# Mutating a minibinder against a Protofrankia cupin

An arginine, long and positively charged, sits on a loop of the target, a Cupin 2 conserved barrel domain protein from Protofrankia. The starting 67-residue minibinder met this arginine and nearby aromatic residues with its second and third helices, while its tail reached toward further strands and loops. All structures and binding outcomes here were estimated by computation, and none has been measured.

Target sequence: MHVSVTAGTALPHDVEATLVRQGLRPYRWSAGPGEIFDEHTHAQHKVLFCVNGKIIFRVGGTDWPMRPGDRLDLPANTRHEAIAGPAGATCVEAFLPATGPQPGDVSV

Starting binder: MILSDEEFFSLFRKIAKKMTGKSDKAIEKKIEKNKKEIRDYFDSGSADPNKYIEVLREAVQIFFFPR

Co-folded model of the target and the binder:
């Protein structure tokens, strides 16, 4: 499985509620202008939605820019870093459990 | 099964120490700053006891590591 950004459709009114109905634990966060997220990994697949602003994820030297409506899939143990755009960004993310919803089961 | 705050944060501290290697003082400071949000994350989904360790690791990832 590889990192991907799926170009957005209109986001639902309540992204968090939609993810909860699909069996996930959503977490909403905001980044300030130009805020940097240092390179790291995490053990679970992360699905992340940009809901406001802009943010760029860098994976293996490739930039994955995100605008509101875009979805990022970060496979388990994928080394990545990120930088928020000049007006910041707001995102909603969820980790996929080891048993439970698969990436193809998640939609908003 | 629902964990009390005492039970939850006892487990959370152990996992945070293992994952981060930070001092007890640094971990307590982070917990104090984010206590409600950490518990709310855990409580936002299934109460399946077989998944508690996985969800605790998710919470440590969210509150102690970059996005």
């Amino acid at each position: 499985m590889h990192v991907s950004v799926t170009a957005g459709t209109a986001l639902p009114h309540d992204v968090e509620a939609t993810l909860v109905r699909q069996g996930l634990r959503p977490y909403r966060w905001s980044a300030g202008p130009g805020e940097i997220f240092d390179e790291h990994t995490h053990a679970q697949h992360k699905v992340l939605f940009c809901v406001n602003g802009k943010i760029i994820f860098r994976v293996g030297g490739t930039d994955w820019p995100m605008r509101p409506g875009d979805r990022l899939d970060l496979p388990a143990n994928t080394r990545h870093e990120a930088i928020a755009g000049p007006a910041g960004a707001t995102c909603v993310e969820a980790f996929l459990p080891a048993t439970g919803p698969q990436p193809g089961d998640v939609s908003v | 099964m629902i964990l009390s705050d005492e039970e939850f944060f006892s487990l959370f501290r152990k996992i945070a120490k293992k994952m981060t290697g930070k001092s007890d003082k640094a971990i307590e400071k982070k917990i104090e700053k984010n206590k409600k949000e950490i518990r709310d994350y855990f409580d936002s989904g299934s109460a399946d006891p077989n998944k508690y360790i996985e969800v605790l690791r998710e919470a440590v990832q969210i509150f102690f590591f970059p996005r």

Each mutant was made from, and compared with, the parent sequence, meaning the best design up to that point.

## 1. Positions 41 and 42

When we introduced Y to L at position 41 and F to W at position 42, we saw much looser predicted binding. In the second helix, Y41 had rested against target R25 and Y27, and the backbone of F42 had hydrogen-bonded to R25. The mutant had no reliable placement on the target, and either mutation could have been responsible.

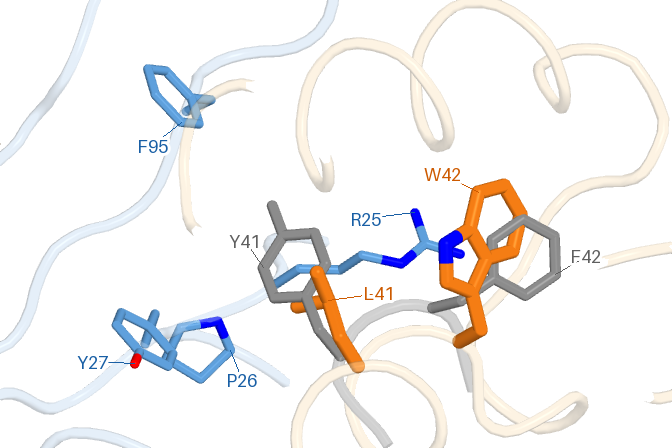
Y to L at position 41 and F to W at position 42, overlaid on the parent's pose near target R25, P26, Y27 and F95, with old side chains gray, new ones orange and target residues blue. These views use one predicted model apiece and draw its polar contacts as dashes; the text counts only contacts that most of the models share.

## 2. Position 55

V to Q at position 55 was expected to lower affinity sharply. V55, in the third helix, had leaned on target R25, and with glutamine the complex could not be modelled with confidence. A small nonpolar side chain may suit the arginine's hydrocarbon stem better than a longer, polar one.

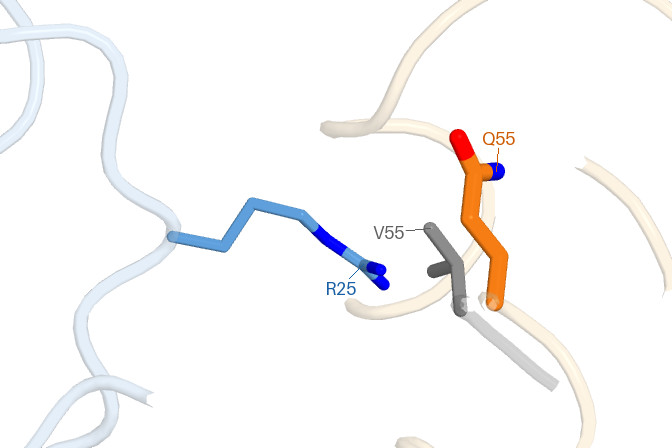
V to Q at position 55, beside target R25.

## 3. Position 41

With Y to W at position 41, the binder's predicted hold was essentially unchanged. Tryptophan kept the packing against target R25 and Y27 and added a hydrogen bond to the R25 backbone. Either aromatic side chain seemed adequate, and the parent kept tyrosine.

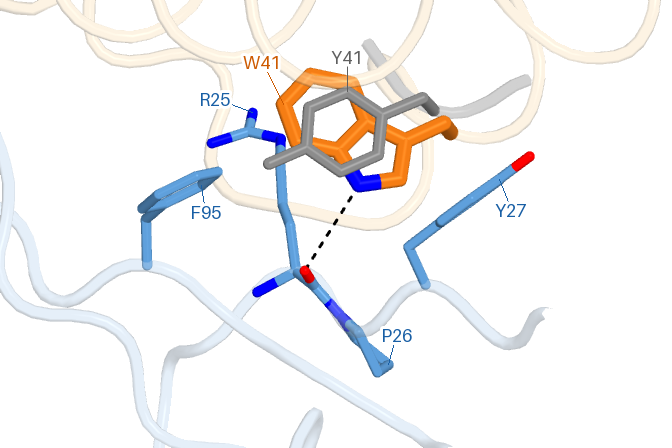
Y to W at position 41, with target R25, P26, Y27 and F95.

## 4. Positions 37 and 62

Against the parent sequence, E to W at position 37 with I to M at position 62 likely lost heavily on binding. E37, in the second helix, had touched and hydrogen-bonded to target Y27, while I62, in the third, had lain against Y27 and F95. No dependable pose emerged, and the two effects could not be separated.

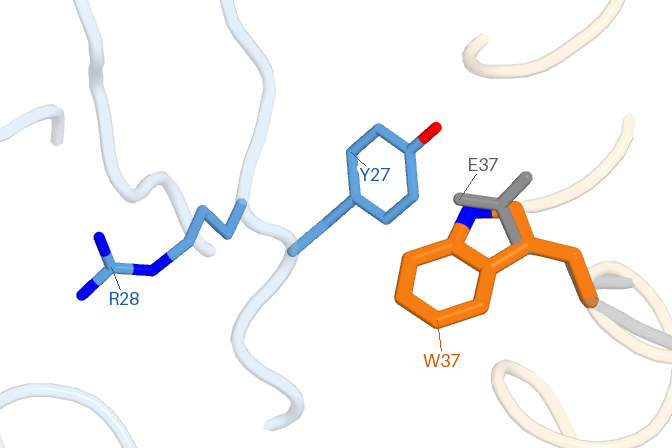
E to W at position 37, overlaid on the parent's pose near target Y27 and R28.

## 5. Positions 46 and 61

Here is what S to D at position 46 and Q to R at position 61 did: they lowered predicted affinity. The backbone of loop residue S46 had hydrogen-bonded to target R25, and Q61, in the third helix, had touched H42 and F95. Both mutations introduced charge, but the uncertain pose left the cause unclear.

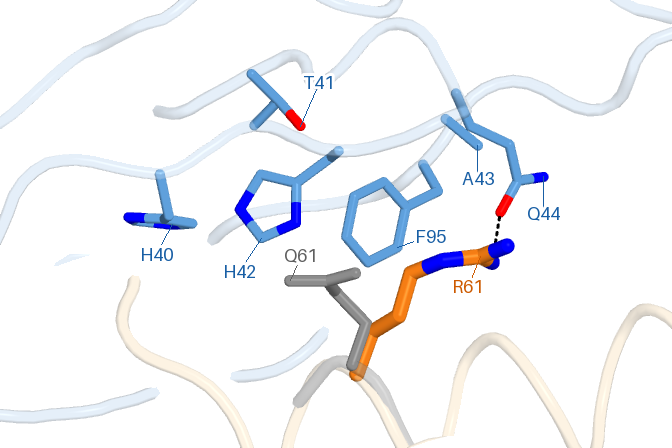
Q to R at position 61, with target H40, T41, H42, A43, Q44 and F95.

## 6. Position 67

When we introduced R to G at position 67, we saw tighter predicted binding. This terminal residue gave up its packing against target W29 and F37 but kept its backbone hydrogen bonds to K46 and H80. Removing a positive side chain near the target's lysine may have helped the tail settle.

Binder F65 now touched target H40 and bonded to it through its own backbone, and Q61 bonded to the backbone of target T41. Binder E37 let go of target Y27, and K51 lost its bond to the backbone of target T99. This mutant became the parent sequence.

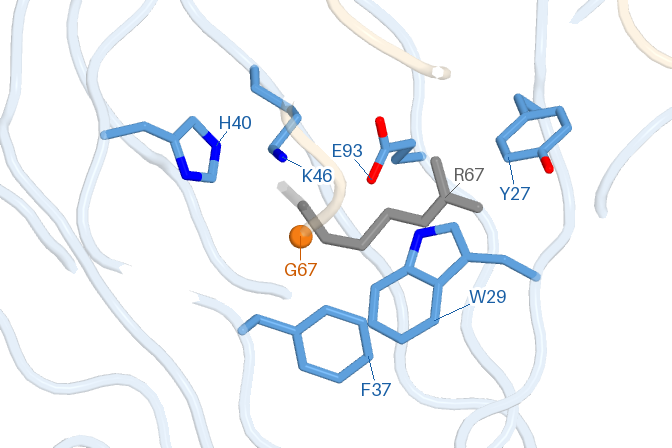
R to G at position 67, with target Y27, W29, F37, H40, K46 and E93.

## 7. Position 65

F to Y at position 65 was expected to lower affinity. The ring still rested on target H40, but the residue's backbone hydrogen bond to it disappeared. In this parent, the added hydroxyl may have shifted the tail.

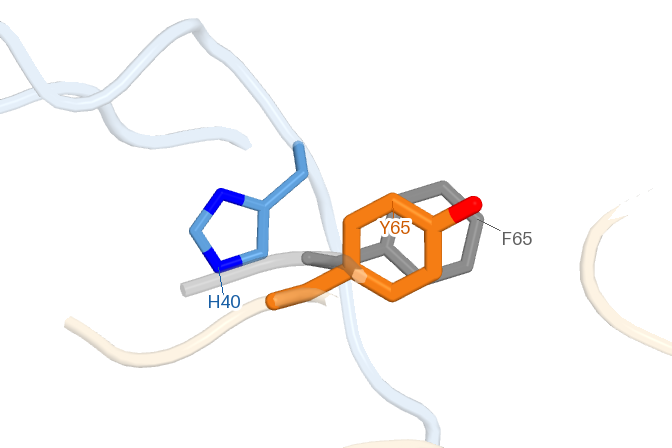
F to Y at position 65, beside target H40.

## 8. Positions 54 and 63

With E to D at position 54 and F to L at position 63, the predicted hold was far weaker. In the third helix, E54 had only grazed target P97, whereas F63 had lain against Y27. Losing that aromatic pairing was a plausible cause, but the pose was unreliable and neither mutation was tested alone.

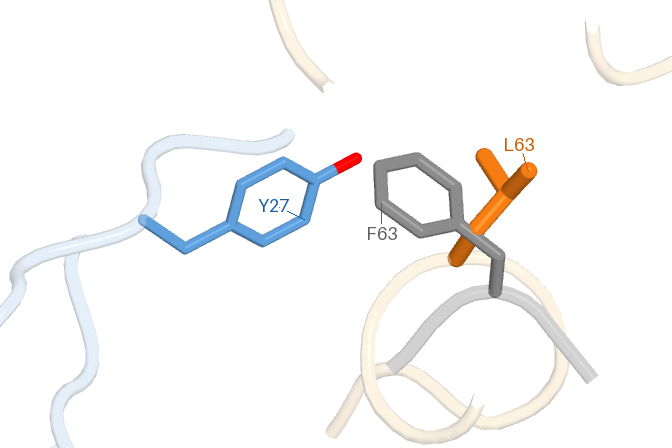
F to L at position 63, beside target Y27.

## 9. Positions 46 and 67

Against the parent, S to D at position 46 with G to Q at position 67 likely lost on binding. D46 kept the backbone bond to target R25. Q67 kept those to target K46 and H80, added one to H40 and covered W29 and F37.

Binder E54 and P66 also gained hydrogen bonds, but F65 left target H40 and Q61 lost its bond to target T41. The tail's new contacts may have displaced better ones, although D46 could also have been the cause.

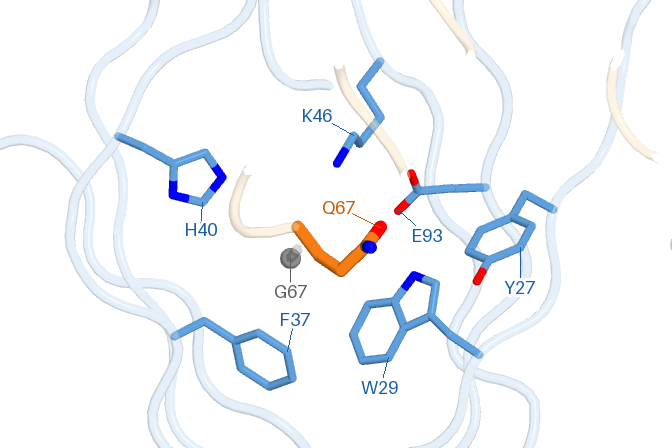
G to Q at position 67, with target Y27, W29, F37, H40, K46 and E93.

## 10. Position 65

Here is what F to K at position 65 did: it greatly lowered predicted affinity. Lysine kept both the packing and the backbone bond to target H40, so the local contacts did not explain the drop. Elsewhere, binder F42 lost its bond to target R25, and Q61 switched from target T41 to A43 and Q44. A flat ring may suit the histidine better than a flexible, charged chain.

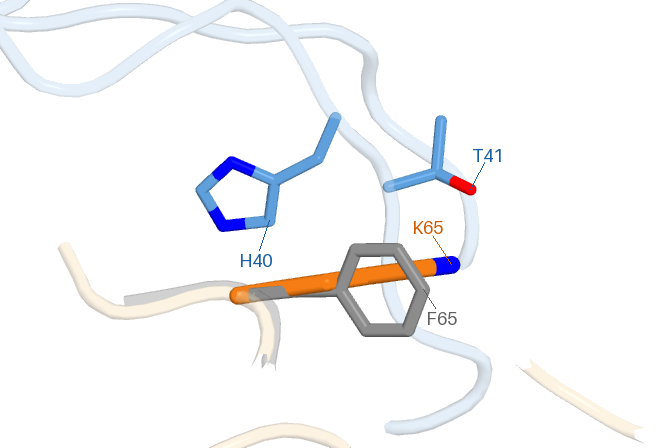
F to K at position 65, with target H40 and T41.

## 11. Position 62

When we introduced I to R at position 62, we saw much looser predicted binding. Arginine still touched target Y27 and F95 and formed a salt bridge with E93, while binder E58 formed another with target R25. However, binder S46 lost its bond to R25, and Q61 parted from target T41 and F95, bonding to A43 instead. The salt bridges apparently could not pay for placing a long, charged side chain against aromatic rings.

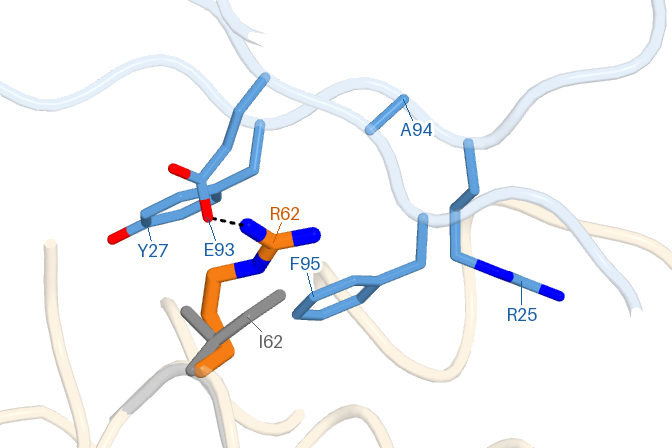
I to R at position 62, with target R25, Y27, E93, A94 and F95.

## 12. Position 66

P to K at position 66 was expected to lower affinity. P66, in the tail, had rested on target F37. Lysine kept that contact, reached W29 and bonded to the S30 backbone, while binder Q61 slipped off target F95. Proline's rigidity may have been worth more than the added reach.

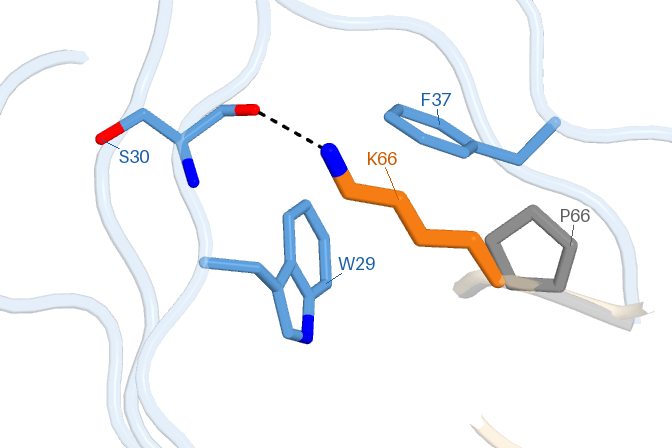
P to K at position 66, with target W29, S30 and F37.

## 13. Position 62

With I to Y at position 62, the predicted hold was far weaker. Isoleucine had fitted against target Y27 and F95, but the tyrosine mutant found no convincing pose. The ring may have been too bulky for that space.

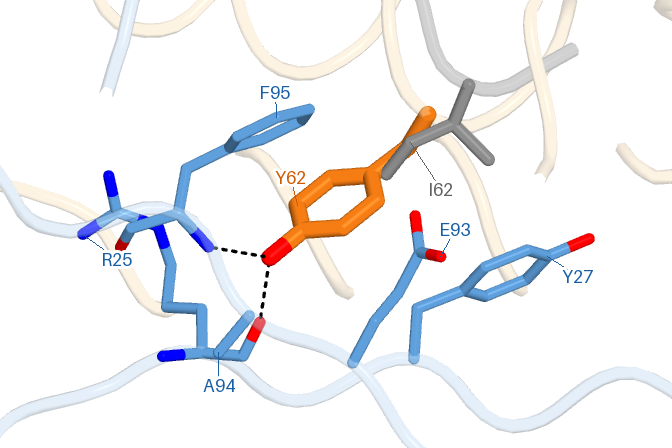
I to Y at position 62, with target R25, Y27, E93, A94 and F95.

## 14. Position 42

Against the parent, F to V at position 42 likely lost by a wide margin on binding. The backbone bond to target R25 vanished, and valine made no lasting contact. Binder S46 and V55 also left R25, and Y41 left target Y27, despite new contacts from E58, I62 and P66. Since F42 had bonded only through its backbone, its ring probably helped to hold the binder's own helices in position.

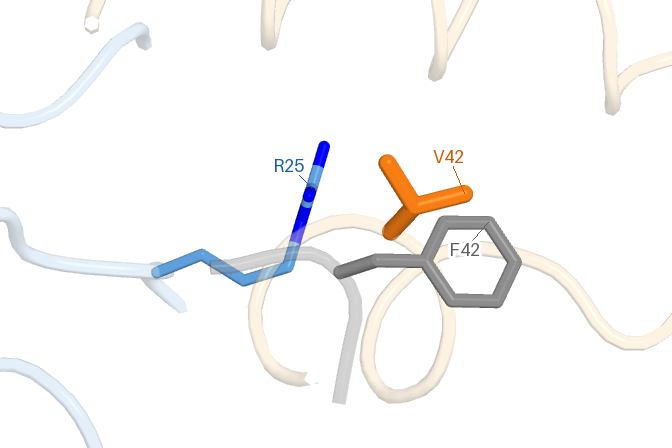
F to V at position 42, beside target R25.

## 15. Position 45

Here is what G to Y at position 45 did: it greatly raised predicted affinity. Glycine, at the end of the second helix, had scarcely reached target R25. Tyrosine lay against R25 and P26 and hydrogen-bonded to the P26 backbone. Aromatic rings pack well against arginine and proline, and this one probably covered a surface that had been left bare.

Binder F42 and S46 lost their bonds to target R25, but Y41 bonded to its backbone and E54 formed a salt bridge with its side chain. This mutant became the parent sequence.

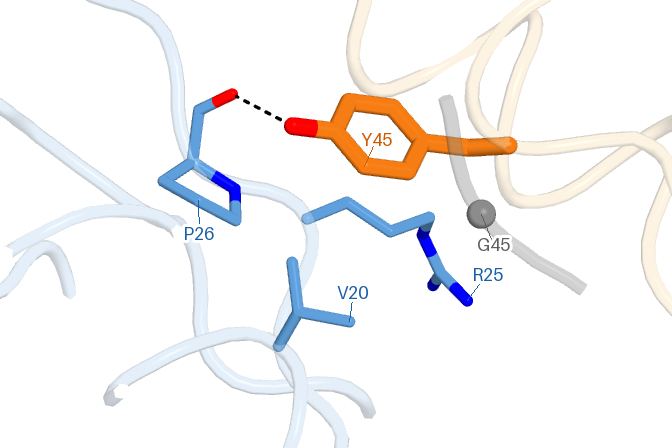
G to Y at position 45, with target V20, R25 and P26.

## 16. Position 45

When we introduced Y to F at position 45, predicted binding held steady. Phenylalanine lost the hydrogen bond to target P26 but still covered R25 and P26, and it also touched V20. This suggested that the ring mattered more than the hydroxyl. The parent kept tyrosine.

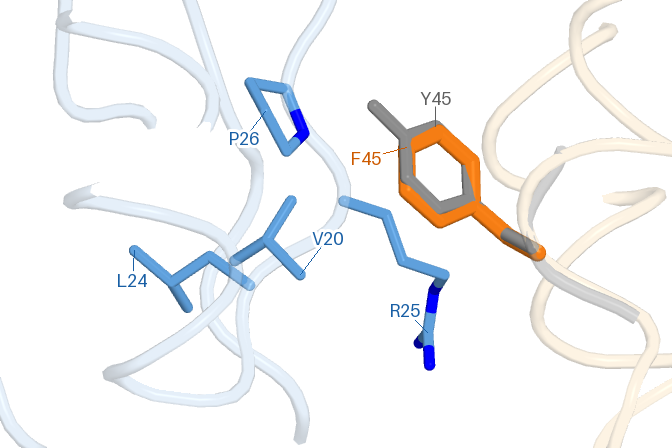
Y to F at position 45, with target V20, L24, R25 and P26.

## 17. Position 62

I to Y at position 62, now in the parent carrying Y45, was expected to lower affinity sharply. This time tyrosine could be placed, touching target E93 as well as Y27 and F95, and binder E37 regained its contacts with Y27. The contacts alone did not explain the loss, but the result again suggested a space suited to a compact side chain.

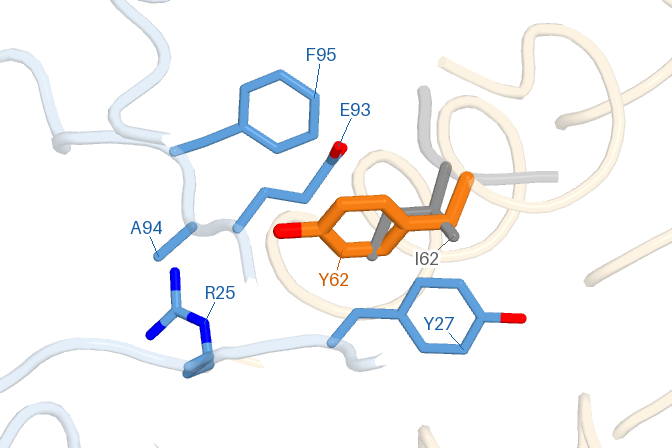
I to Y at position 62, shown with target R25, Y27, E93, A94 and F95.

## 18. Positions 8 and 65

With F to L at position 8 and F to Y at position 65, the predicted hold was stronger. Position 8, in the first helix, had no lasting target contact before or after, and Y65 kept both the packing and the backbone bond to target H40. These contacts offered no explanation.

Y65 alone had fared worse in an earlier parent, so the gain could have come from L8, from the pair, or from Y65 in its new surroundings. Both mutations were carried forward.

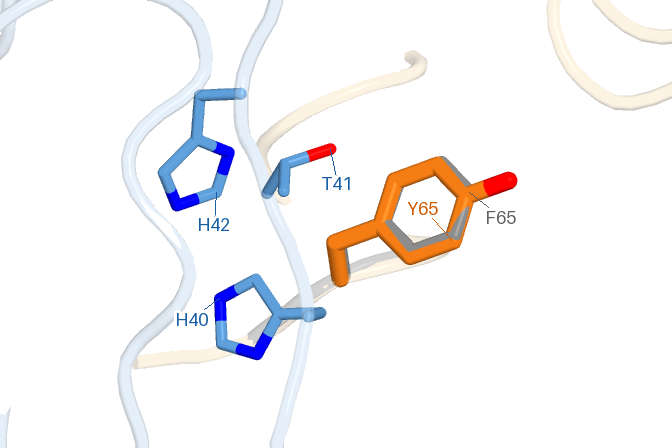
F to Y at position 65, with target H40, T41 and H42.

## 19. Position 58

Against the parent, E to Q at position 58 likely tied on binding. E58, in the third helix, had formed a salt bridge with target R25, bonded to Q44 and touched F95. Glutamine instead hydrogen-bonded to R25 and the F95 backbone while keeping the packing. The charge seemed dispensable, perhaps because binder E54 also paired with R25. The parent kept glutamate.

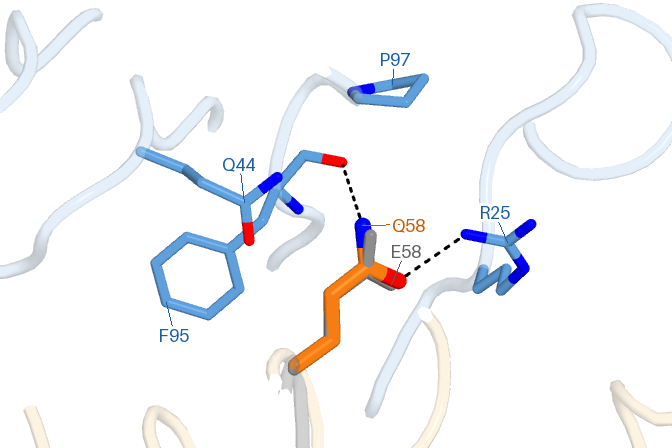
E to Q at position 58, with target R25, Q44, F95 and P97.

## The resulting design

The best design was mutant 18, which carried F to L at position 8, G to Y at position 45, F to Y at position 65 and R to G at position 67. Its interface was modelled with confidence, and its predicted binding was far stronger than at the start.

Final binder: MILSDEELFSLFRKIAKKMTGKSDKAIEKKIEKNKKEIRDYFDSYSADPNKYIEVLREAVQIFFYPG

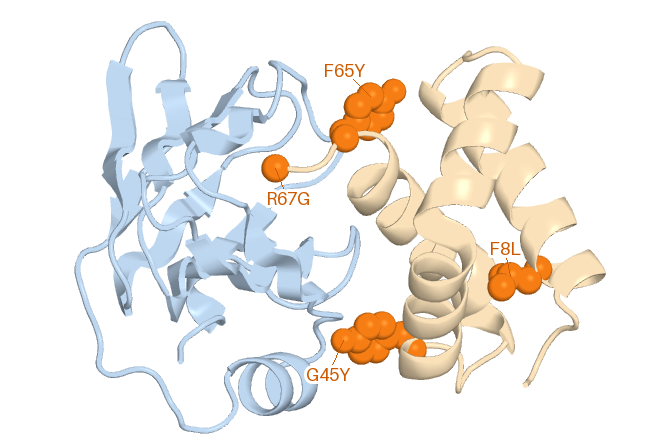
The final complex, with the target pale blue, the binder pale orange and the side chains that differ from the start as orange spheres.

## What this target wants from a binder

The predictions favored surrounding target R25 with aromatic rings at binder positions 41 (Y or W) and 45 (Y or F), a small nonpolar V55, and polar partners at 54 and 58, where 58 could be E or Q. They also favored keeping F42, probably as internal support.

Against target Y27 and F95, the models preferred the compact, hydrophobic I62. F63 and Q61 completed that surface, though neither was changed alone. In the tail, they favored a ring at 65 against target H40, proline at 66 against F37, and glycine at 67, whose backbone bonded to K46 and H80.

The predictions argued against arginine or tyrosine at 62, glutamine at 55, valine at 42 and lysine at 65 or 66. Added contacts, even salt bridges, often came with weaker predicted binding, while the largest gain came from placing a ring where the binder had offered no side chain.